The target is small ribosomal subunit protein eS17 from Pyrococcus furiosus.

Target sequence: MGKIRQGFIKRVARELVNKYPNEFTTDFEHNKKKVQELTNVTSKKIRNRIAGYVTKLVRMKMEGKIL

Starting nanobody, numbered sequentially along the chain: QVQLVESGGGMVQPGGSLRLSCAASGFTFSFSWMSWVRRAPGKGPEWVSTISSSGAYIYYADSVKGRFTISRDNAKNTLYLQMNSLKPEDTALYYCAREMLNVYGGWPVLHWGQGTQVTVSS

All structures and effects on binding are a prediction model's presumably sensible guesses, and none is measured.

## Trial 1: Phe31 to Tyr

The substitution is Phe31 to Tyr, in the binder's CDR1, where the phenyl ring rests against target His30, Lys33, Lys34 and Glu37. Predicted binding is weaker, so the starting design remains the template, the best design so far. Tyr31 keeps the other contacts but leaves His30. This helical patch may suit a nonpolar ring tip better than a hydroxyl.

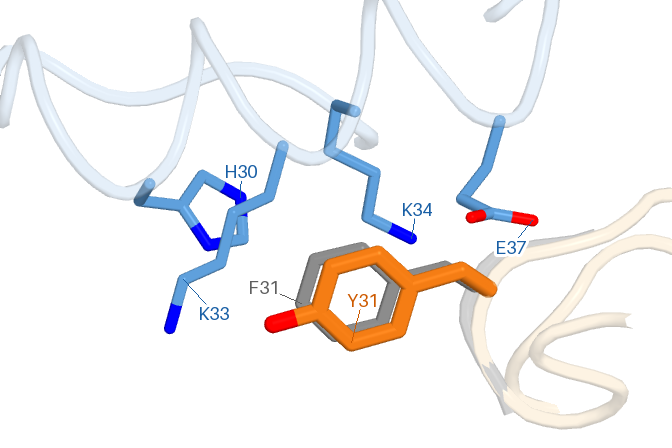
Phe31 (gray) to Tyr (orange), with target His30, Lys33, Lys34 and Glu37 in blue. In every panel, a dashed line is a polar contact in that particular model; some don't hold up in repeat predictions, and the text doesn't count them.

## Trial 2: Val103 to Ile

Val103 to Ile lengthens a CDR3 side chain that touches target Phe8, Val12 and Thr39. The variant comes out slightly ahead in the prediction and becomes the template. Ile103 also reaches target Val41, while its backbone keeps a hydrogen bond to target Asn40 and loses one to Arg11. The extra carbon probably fills this hydrophobic site a little better.

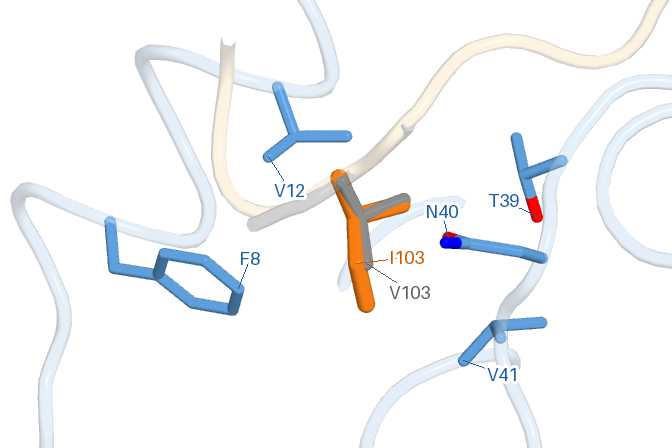
Val103 to Ile, with target Phe8, Val12, Thr39, Asn40 and Val41.

## Trial 3: Tyr57 to Asn, Val109 to Glu

Tyr57 to Asn removes a CDR2 ring that lies on target Pro21 and Asn22, and Val109 to Glu charges a CDR3 position against target Asn40. The pair is computed to be unfavorable and is dropped. Asn57 retains a hydrogen bond to Asn22 and Glu109 forms one to Asn40, but both positions lose their packing. Lost nonpolar contact may be the cost, though this trial alone cannot say where.

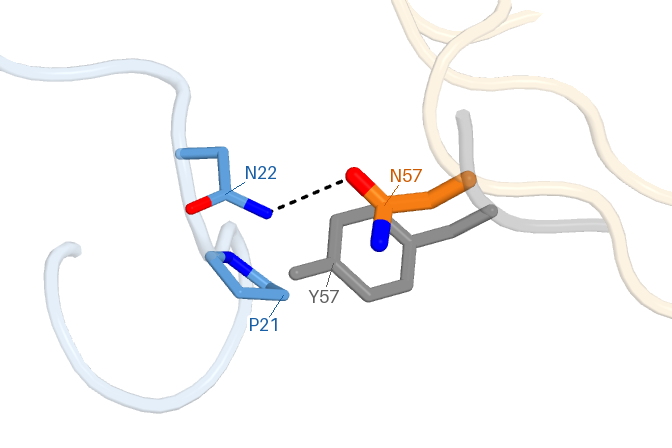
Tyr57 to Asn, with target Pro21 and Asn22.

## Trial 4: Trp33 to Arg

Trp33 to Arg replaces a CDR1 indole that covers target Tyr20, Pro21 and Glu23 and hydrogen-bonds to Glu23. Computed binding goes down, and the template keeps Trp33. Arg33 touches Tyr20 and bonds to the backbone of target Lys19, but forms no salt bridge with Glu23. A broad, flat ring seems to fit this loop better than a flexible cation.

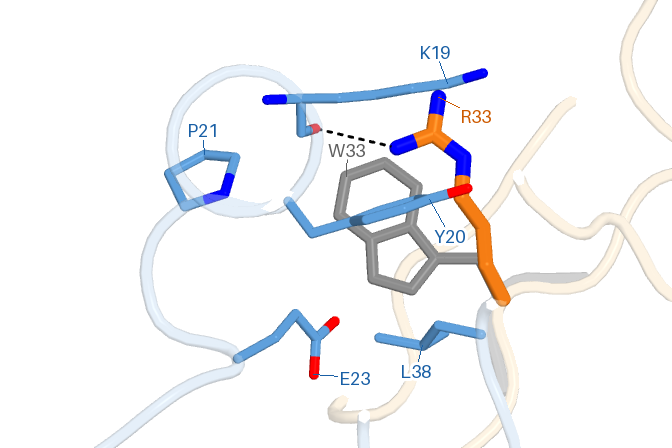
Trp33 to Arg, with target Lys19, Tyr20, Pro21 and Glu23.

## Trial 5: Tyr57 to Asn

Tyr57 to Asn is now made alone, again taking the ring off target Pro21 and Asn22. It is predicted to be neutral, and the template stays as it is. Asn57 only grazes Pro21, so the ring's packing appears dispensable. This points to Val109 to Glu as the likely liability in trial 3.

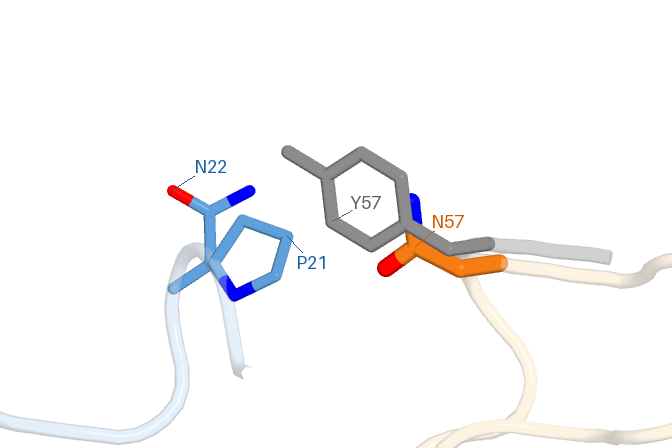
Tyr57 to Asn, beside target Pro21 and Asn22.

## Trial 6: Phe31 to His, Ile103 to Val

Phe31 to His alters the binder's ring on target His30, Lys33, Lys34 and Glu37, while Ile103 to Val shortens the side chain reaching target Val41. Predicted binding is far weaker, and neither is kept. The binder cannot be placed reliably, leaving no contacts to interpret. Since Val103 is only slightly behind Ile in trial 2, the smaller, more polar His31 is probably the main cause.

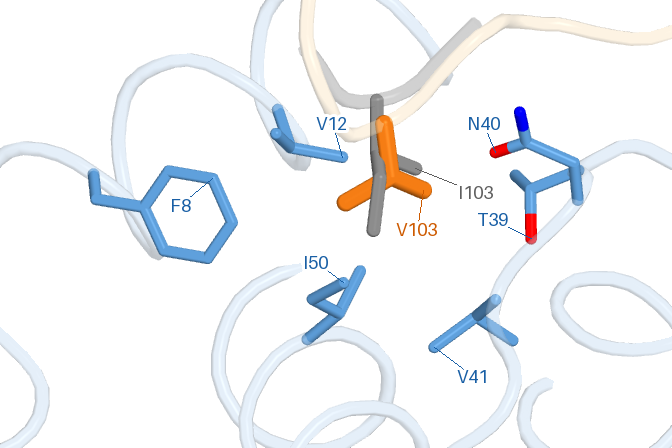
Ile103 to Val, with target Phe8, Val12, Thr39, Val41 and Ile50.

## Trial 7: Tyr57 to Phe

Tyr57 to Phe removes the hydroxyl from a CDR2 residue that hydrogen-bonds to target Asn22. Computed binding is essentially unchanged, and the template retains Tyr. Phe57 still lies on target Pro21 and Asn22, without the hydrogen bond. That bond may add little because water can replace it.

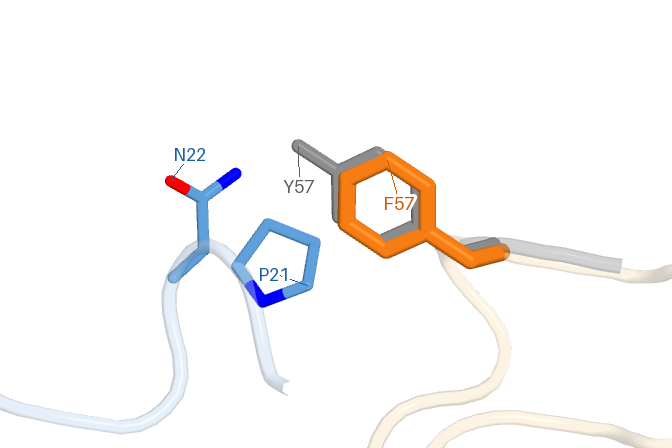
Tyr57 to Phe, with target Pro21 and Asn22.

## Trial 8: Trp33 to Arg, Met100 to Arg

Trp33 to Arg, over target Tyr20, Pro21 and Glu23, is paired with Met100 to Arg, at a CDR3 position resting on target Leu38 and Thr39. The combination is predicted to be deleterious and is set aside. Arg100 preserves that packing and adds hydrogen bonds to the backbone of target Gln36, Glu37 and Thr39, while Arg33 touches only Tyr20. Losing the indole could account for the result, as in trial 4, so the effect of Arg100 is unresolved.

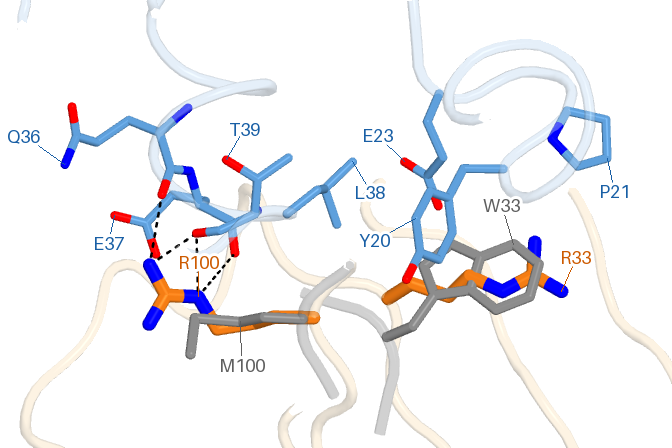
Trp33 to Arg and Met100 to Arg, with target Tyr20, Pro21, Glu23 and Gln36 through Thr39.

## Trial 9: Met100 to Val, Leu101 to Glu

Met100 to Val and Leu101 to Glu change neighbors in CDR3. Met100 touches target Leu38 and Thr39, while Leu101 sits among target Glu15, Leu16, Lys19 and Thr39 and pairs its backbone with those of Leu38 and Asn40. The variant comes out far behind in the prediction and is discarded. No trustworthy binding arrangement emerges. A carboxylate beside Leu16 and the acidic Glu15 is plausibly costly, but the substitutions cannot be separated.

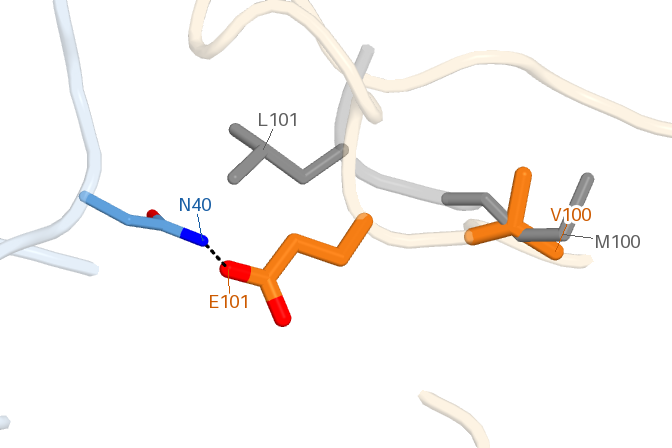
Met100 to Val and Leu101 to Glu near target Asn40, with the old binder overlaid on the new pose.

## Trial 10: Ser53 to Tyr, Ile103 to Phe

Ser53 to Tyr enlarges a CDR2 residue that hydrogen-bonds to target Glu23 and Lys34. Ile103 to Phe puts a ring where the binder meets target Phe8, Val12, Thr39 and Val41. Computed binding goes down sharply, so the template stands. The binder's placement is uncertain. Either ring might crowd its site, but no reliable contacts show this.

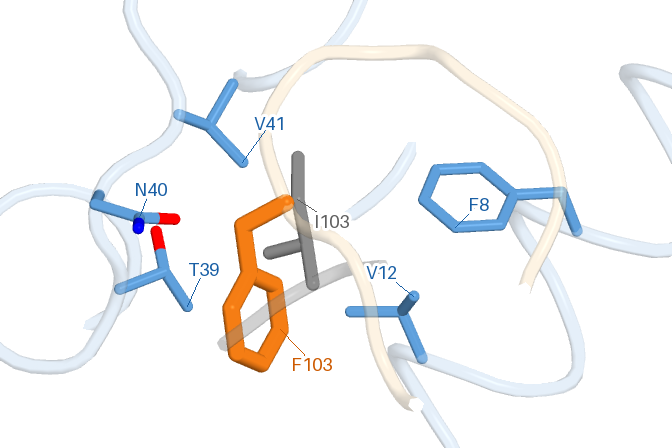
Ile103 to Phe, with target Phe8, Val12, Thr39, Asn40 and Val41.

## Trial 11: Phe31 to Leu, Met100 to Arg

Phe31 to Leu removes the binder's ring from target His30, Lys33, Lys34 and Glu37, and Met100 to Arg changes the residue on target Leu38 and Thr39. Together they are computed to be unfavorable and are not carried forward. Leu31 reaches only Lys34 and Glu37, while Arg100 keeps its packing and bonds to the Thr39 backbone. Reduced coverage of the helix may be responsible, though Arg100 could also contribute.

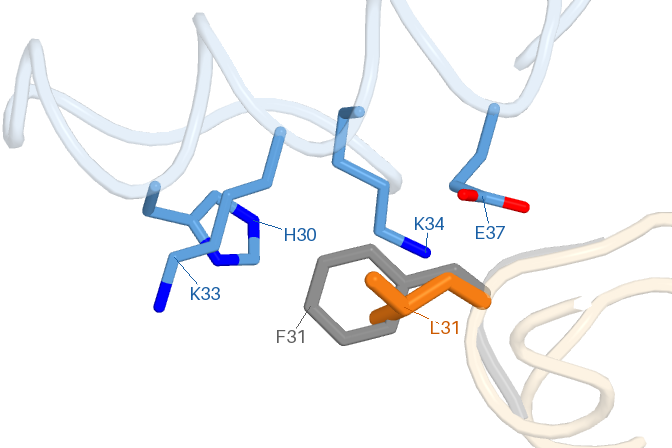
Phe31 to Leu, with target His30, Lys33, Lys34 and Glu37.

## Trial 12: Tyr104 to Val

Tyr104 to Val shrinks a CDR3 residue that leans on target Phe8. The variant comes out level in the prediction, and Tyr104 stays. Val104 merely brushes target Arg11, suggesting that this ring's contact with Phe8 contributes little.

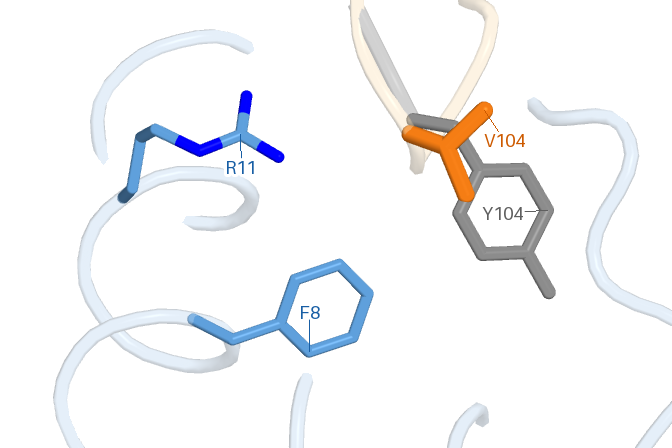
Tyr104 to Val, with target Phe8 and Arg11.

## Trial 13: Phe31 to Trp

Phe31 to Trp enlarges the CDR1 ring on target His30, Lys33, Lys34 and Glu37. The substitution is predicted to be neutral and is not adopted. Trp31 covers the same residues. Taken with Tyr, His and Leu, this suggests a preference for a large, mostly nonpolar ring without a hydroxyl at its tip.

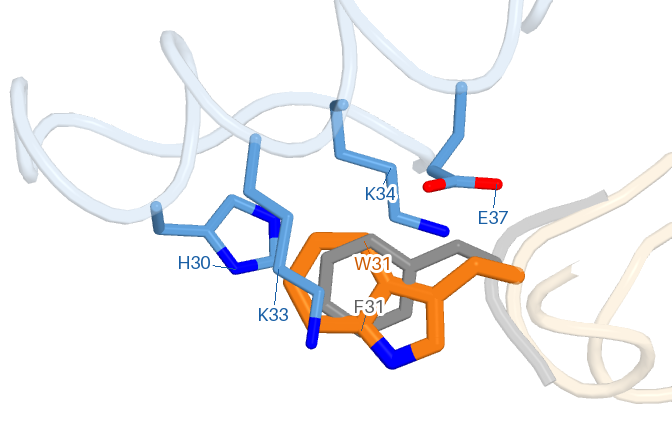
Phe31 to Trp, with target His30, Lys33, Lys34 and Glu37.

## Trial 14: Tyr57 to Asn, Gly106 to Leu

Tyr57 to Asn, at target Pro21 and Asn22, is combined with Gly106 to Leu, at a CDR3 position with no consistent target contact. Predicted binding is stronger, and both substitutions enter the template. Leu106 settles against target Val12 and Glu15, while Asn57 keeps only the hydrogen bond to Asn22. Because Asn57 alone is neutral in trial 5, the gain likely comes from Leu106 extending the hydrophobic contact around Ile103.

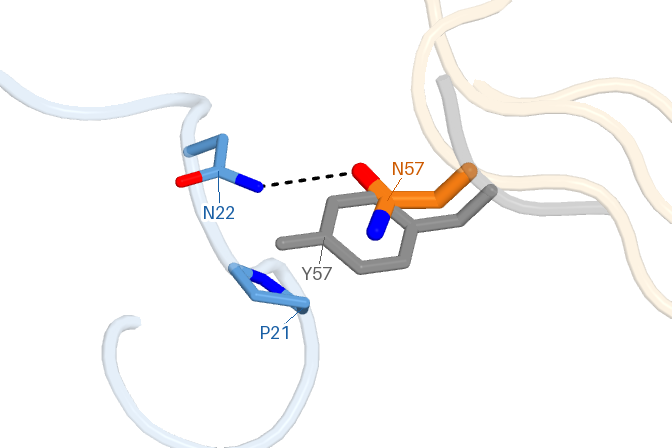
Tyr57 to Asn, next to target Pro21 and Asn22.

## Trial 15: Leu110 to Gln

Leu110 to Gln adds polarity at a CDR3 position that makes no lasting contact with the target. It is predicted to be deleterious, so Leu110 stays. Gln110 does not engage the target either, but elsewhere binder Met100 leaves target Leu38 and binder Phe31 leaves target His30. Direct contacts do not explain the result; the leucine may help support the loop's shape.

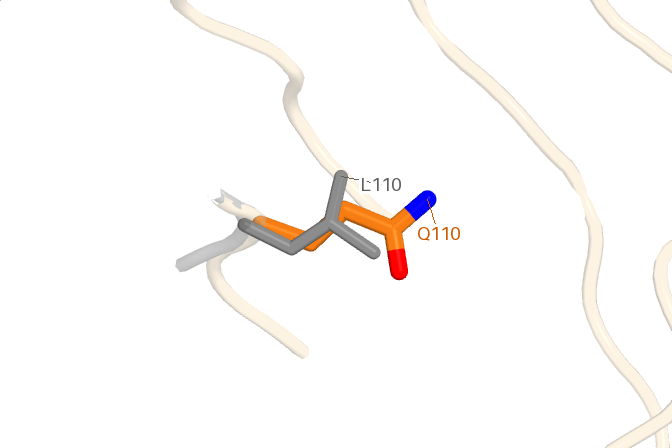
Leu110 to Gln, with no target residue near enough to draw.

## Trial 16: Met100 to Phe, Leu101 to Thr

Met100 to Phe changes the binder residue on target Leu38 and Thr39, and Leu101 to Thr the one on target Glu15 and Leu16. The pair is computed to be strongly unfavorable and is dropped. The complex is too uncertain for its contacts to be read. As in trial 9, these changes may disturb the segment that pairs with the target's backbone, but neither can be blamed alone.

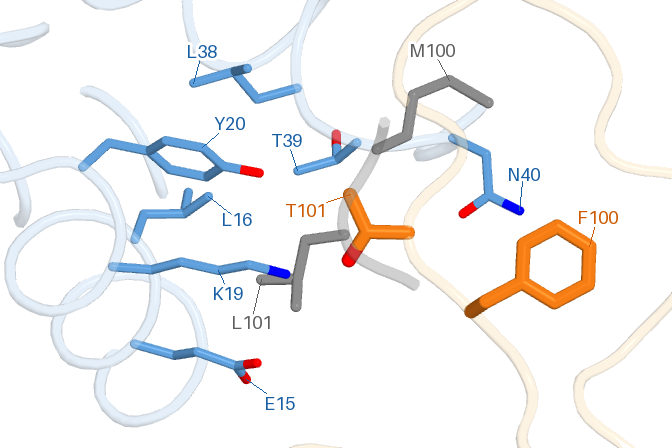
Met100 to Phe and Leu101 to Thr, with target Glu15, Leu16, Leu38, Thr39 and Asn40.

## Trial 17: Asn57 to Tyr, Asn102 to Asp

Asn57 to Tyr restores the ring at a position hydrogen-bonded to target Asn22, and Asn102 to Asp charges a CDR3 residue touching target Asn40. Computed binding goes up slightly, and this variant becomes the template. Tyr57 again lies on target Pro21 and Asn22, and Asp102 adds a hydrogen bond to Asn40. The earlier tolerance at position 57 hints that Asp102 helps, but it is not tested alone.

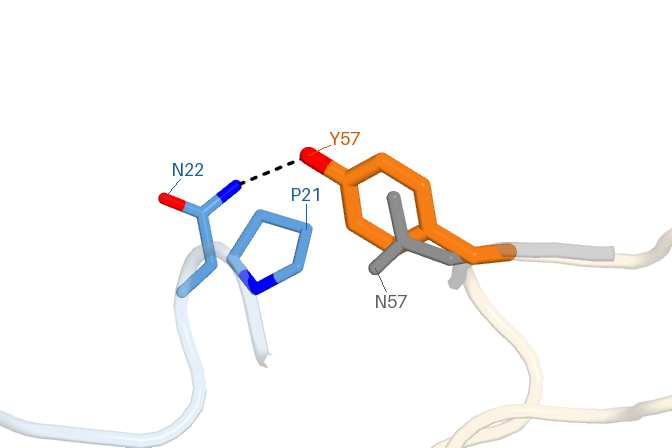
Asn57 to Tyr, with target Pro21 and Asn22.

## Overall result

The best design comes from trial 17 and differs from the start by Asn102 to Asp, Val103 to Ile and Gly106 to Leu. Its predicted binding is far stronger than that of the start, and its interface is modelled with confidence.

Final sequence: QVQLVESGGGMVQPGGSLRLSCAASGFTFSFSWMSWVRRAPGKGPEWVSTISSSGAYIYYADSVKGRFTISRDNAKNTLYLQMNSLKPEDTALYYCAREMLDIYGLWPVLHWGQGTQVTVSS

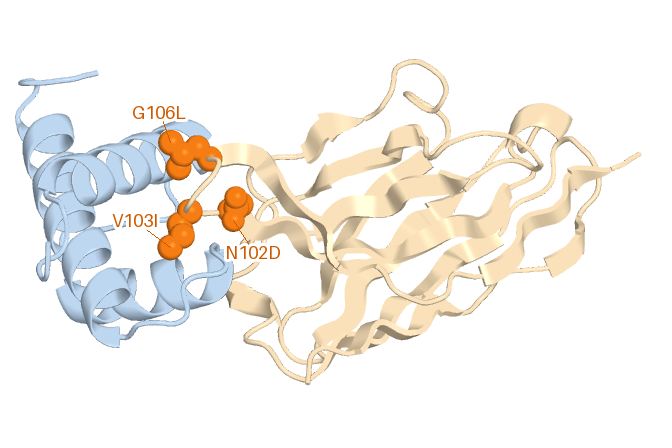
The final complex, with the target pale blue, the binder pale orange and side chains that differ from the start as orange spheres.

## What the target wants

The predictions favor a CDR3 with aliphatic side chains on the target's hydrophobic surface: Ile103 among Phe8, Val12 and Val41, and Leu106 against Val12 and Glu15. They also favor keeping binder Met100 and Leu101 together, where the backbone pairs with target Leu38 and Asn40, and accept Asp102 as a hydrogen-bond partner for Asn40.

In CDR1 they favor broad rings: Phe or Trp at 31 against target Lys33, Lys34 and Glu37, and Trp33 over target Tyr20, Pro21 and Glu23. The best design also keeps the small, polar Ser53, along with salt bridges from binder Arg98 to target Glu37 and binder Glu99 to target Lys19, though no trial isolates these. Binder positions 57 and 104 tolerate the replacements tried.

The predictions argue against Tyr or His at binder position 31, Arg at 33, Glu at 109 and Gln at 110. They also disfavor the joint replacements tried at 100 and 101, and large rings at 53 and 103 together. Overall, they favor well-fitted nonpolar contact over hydrogen bonds gained at its expense.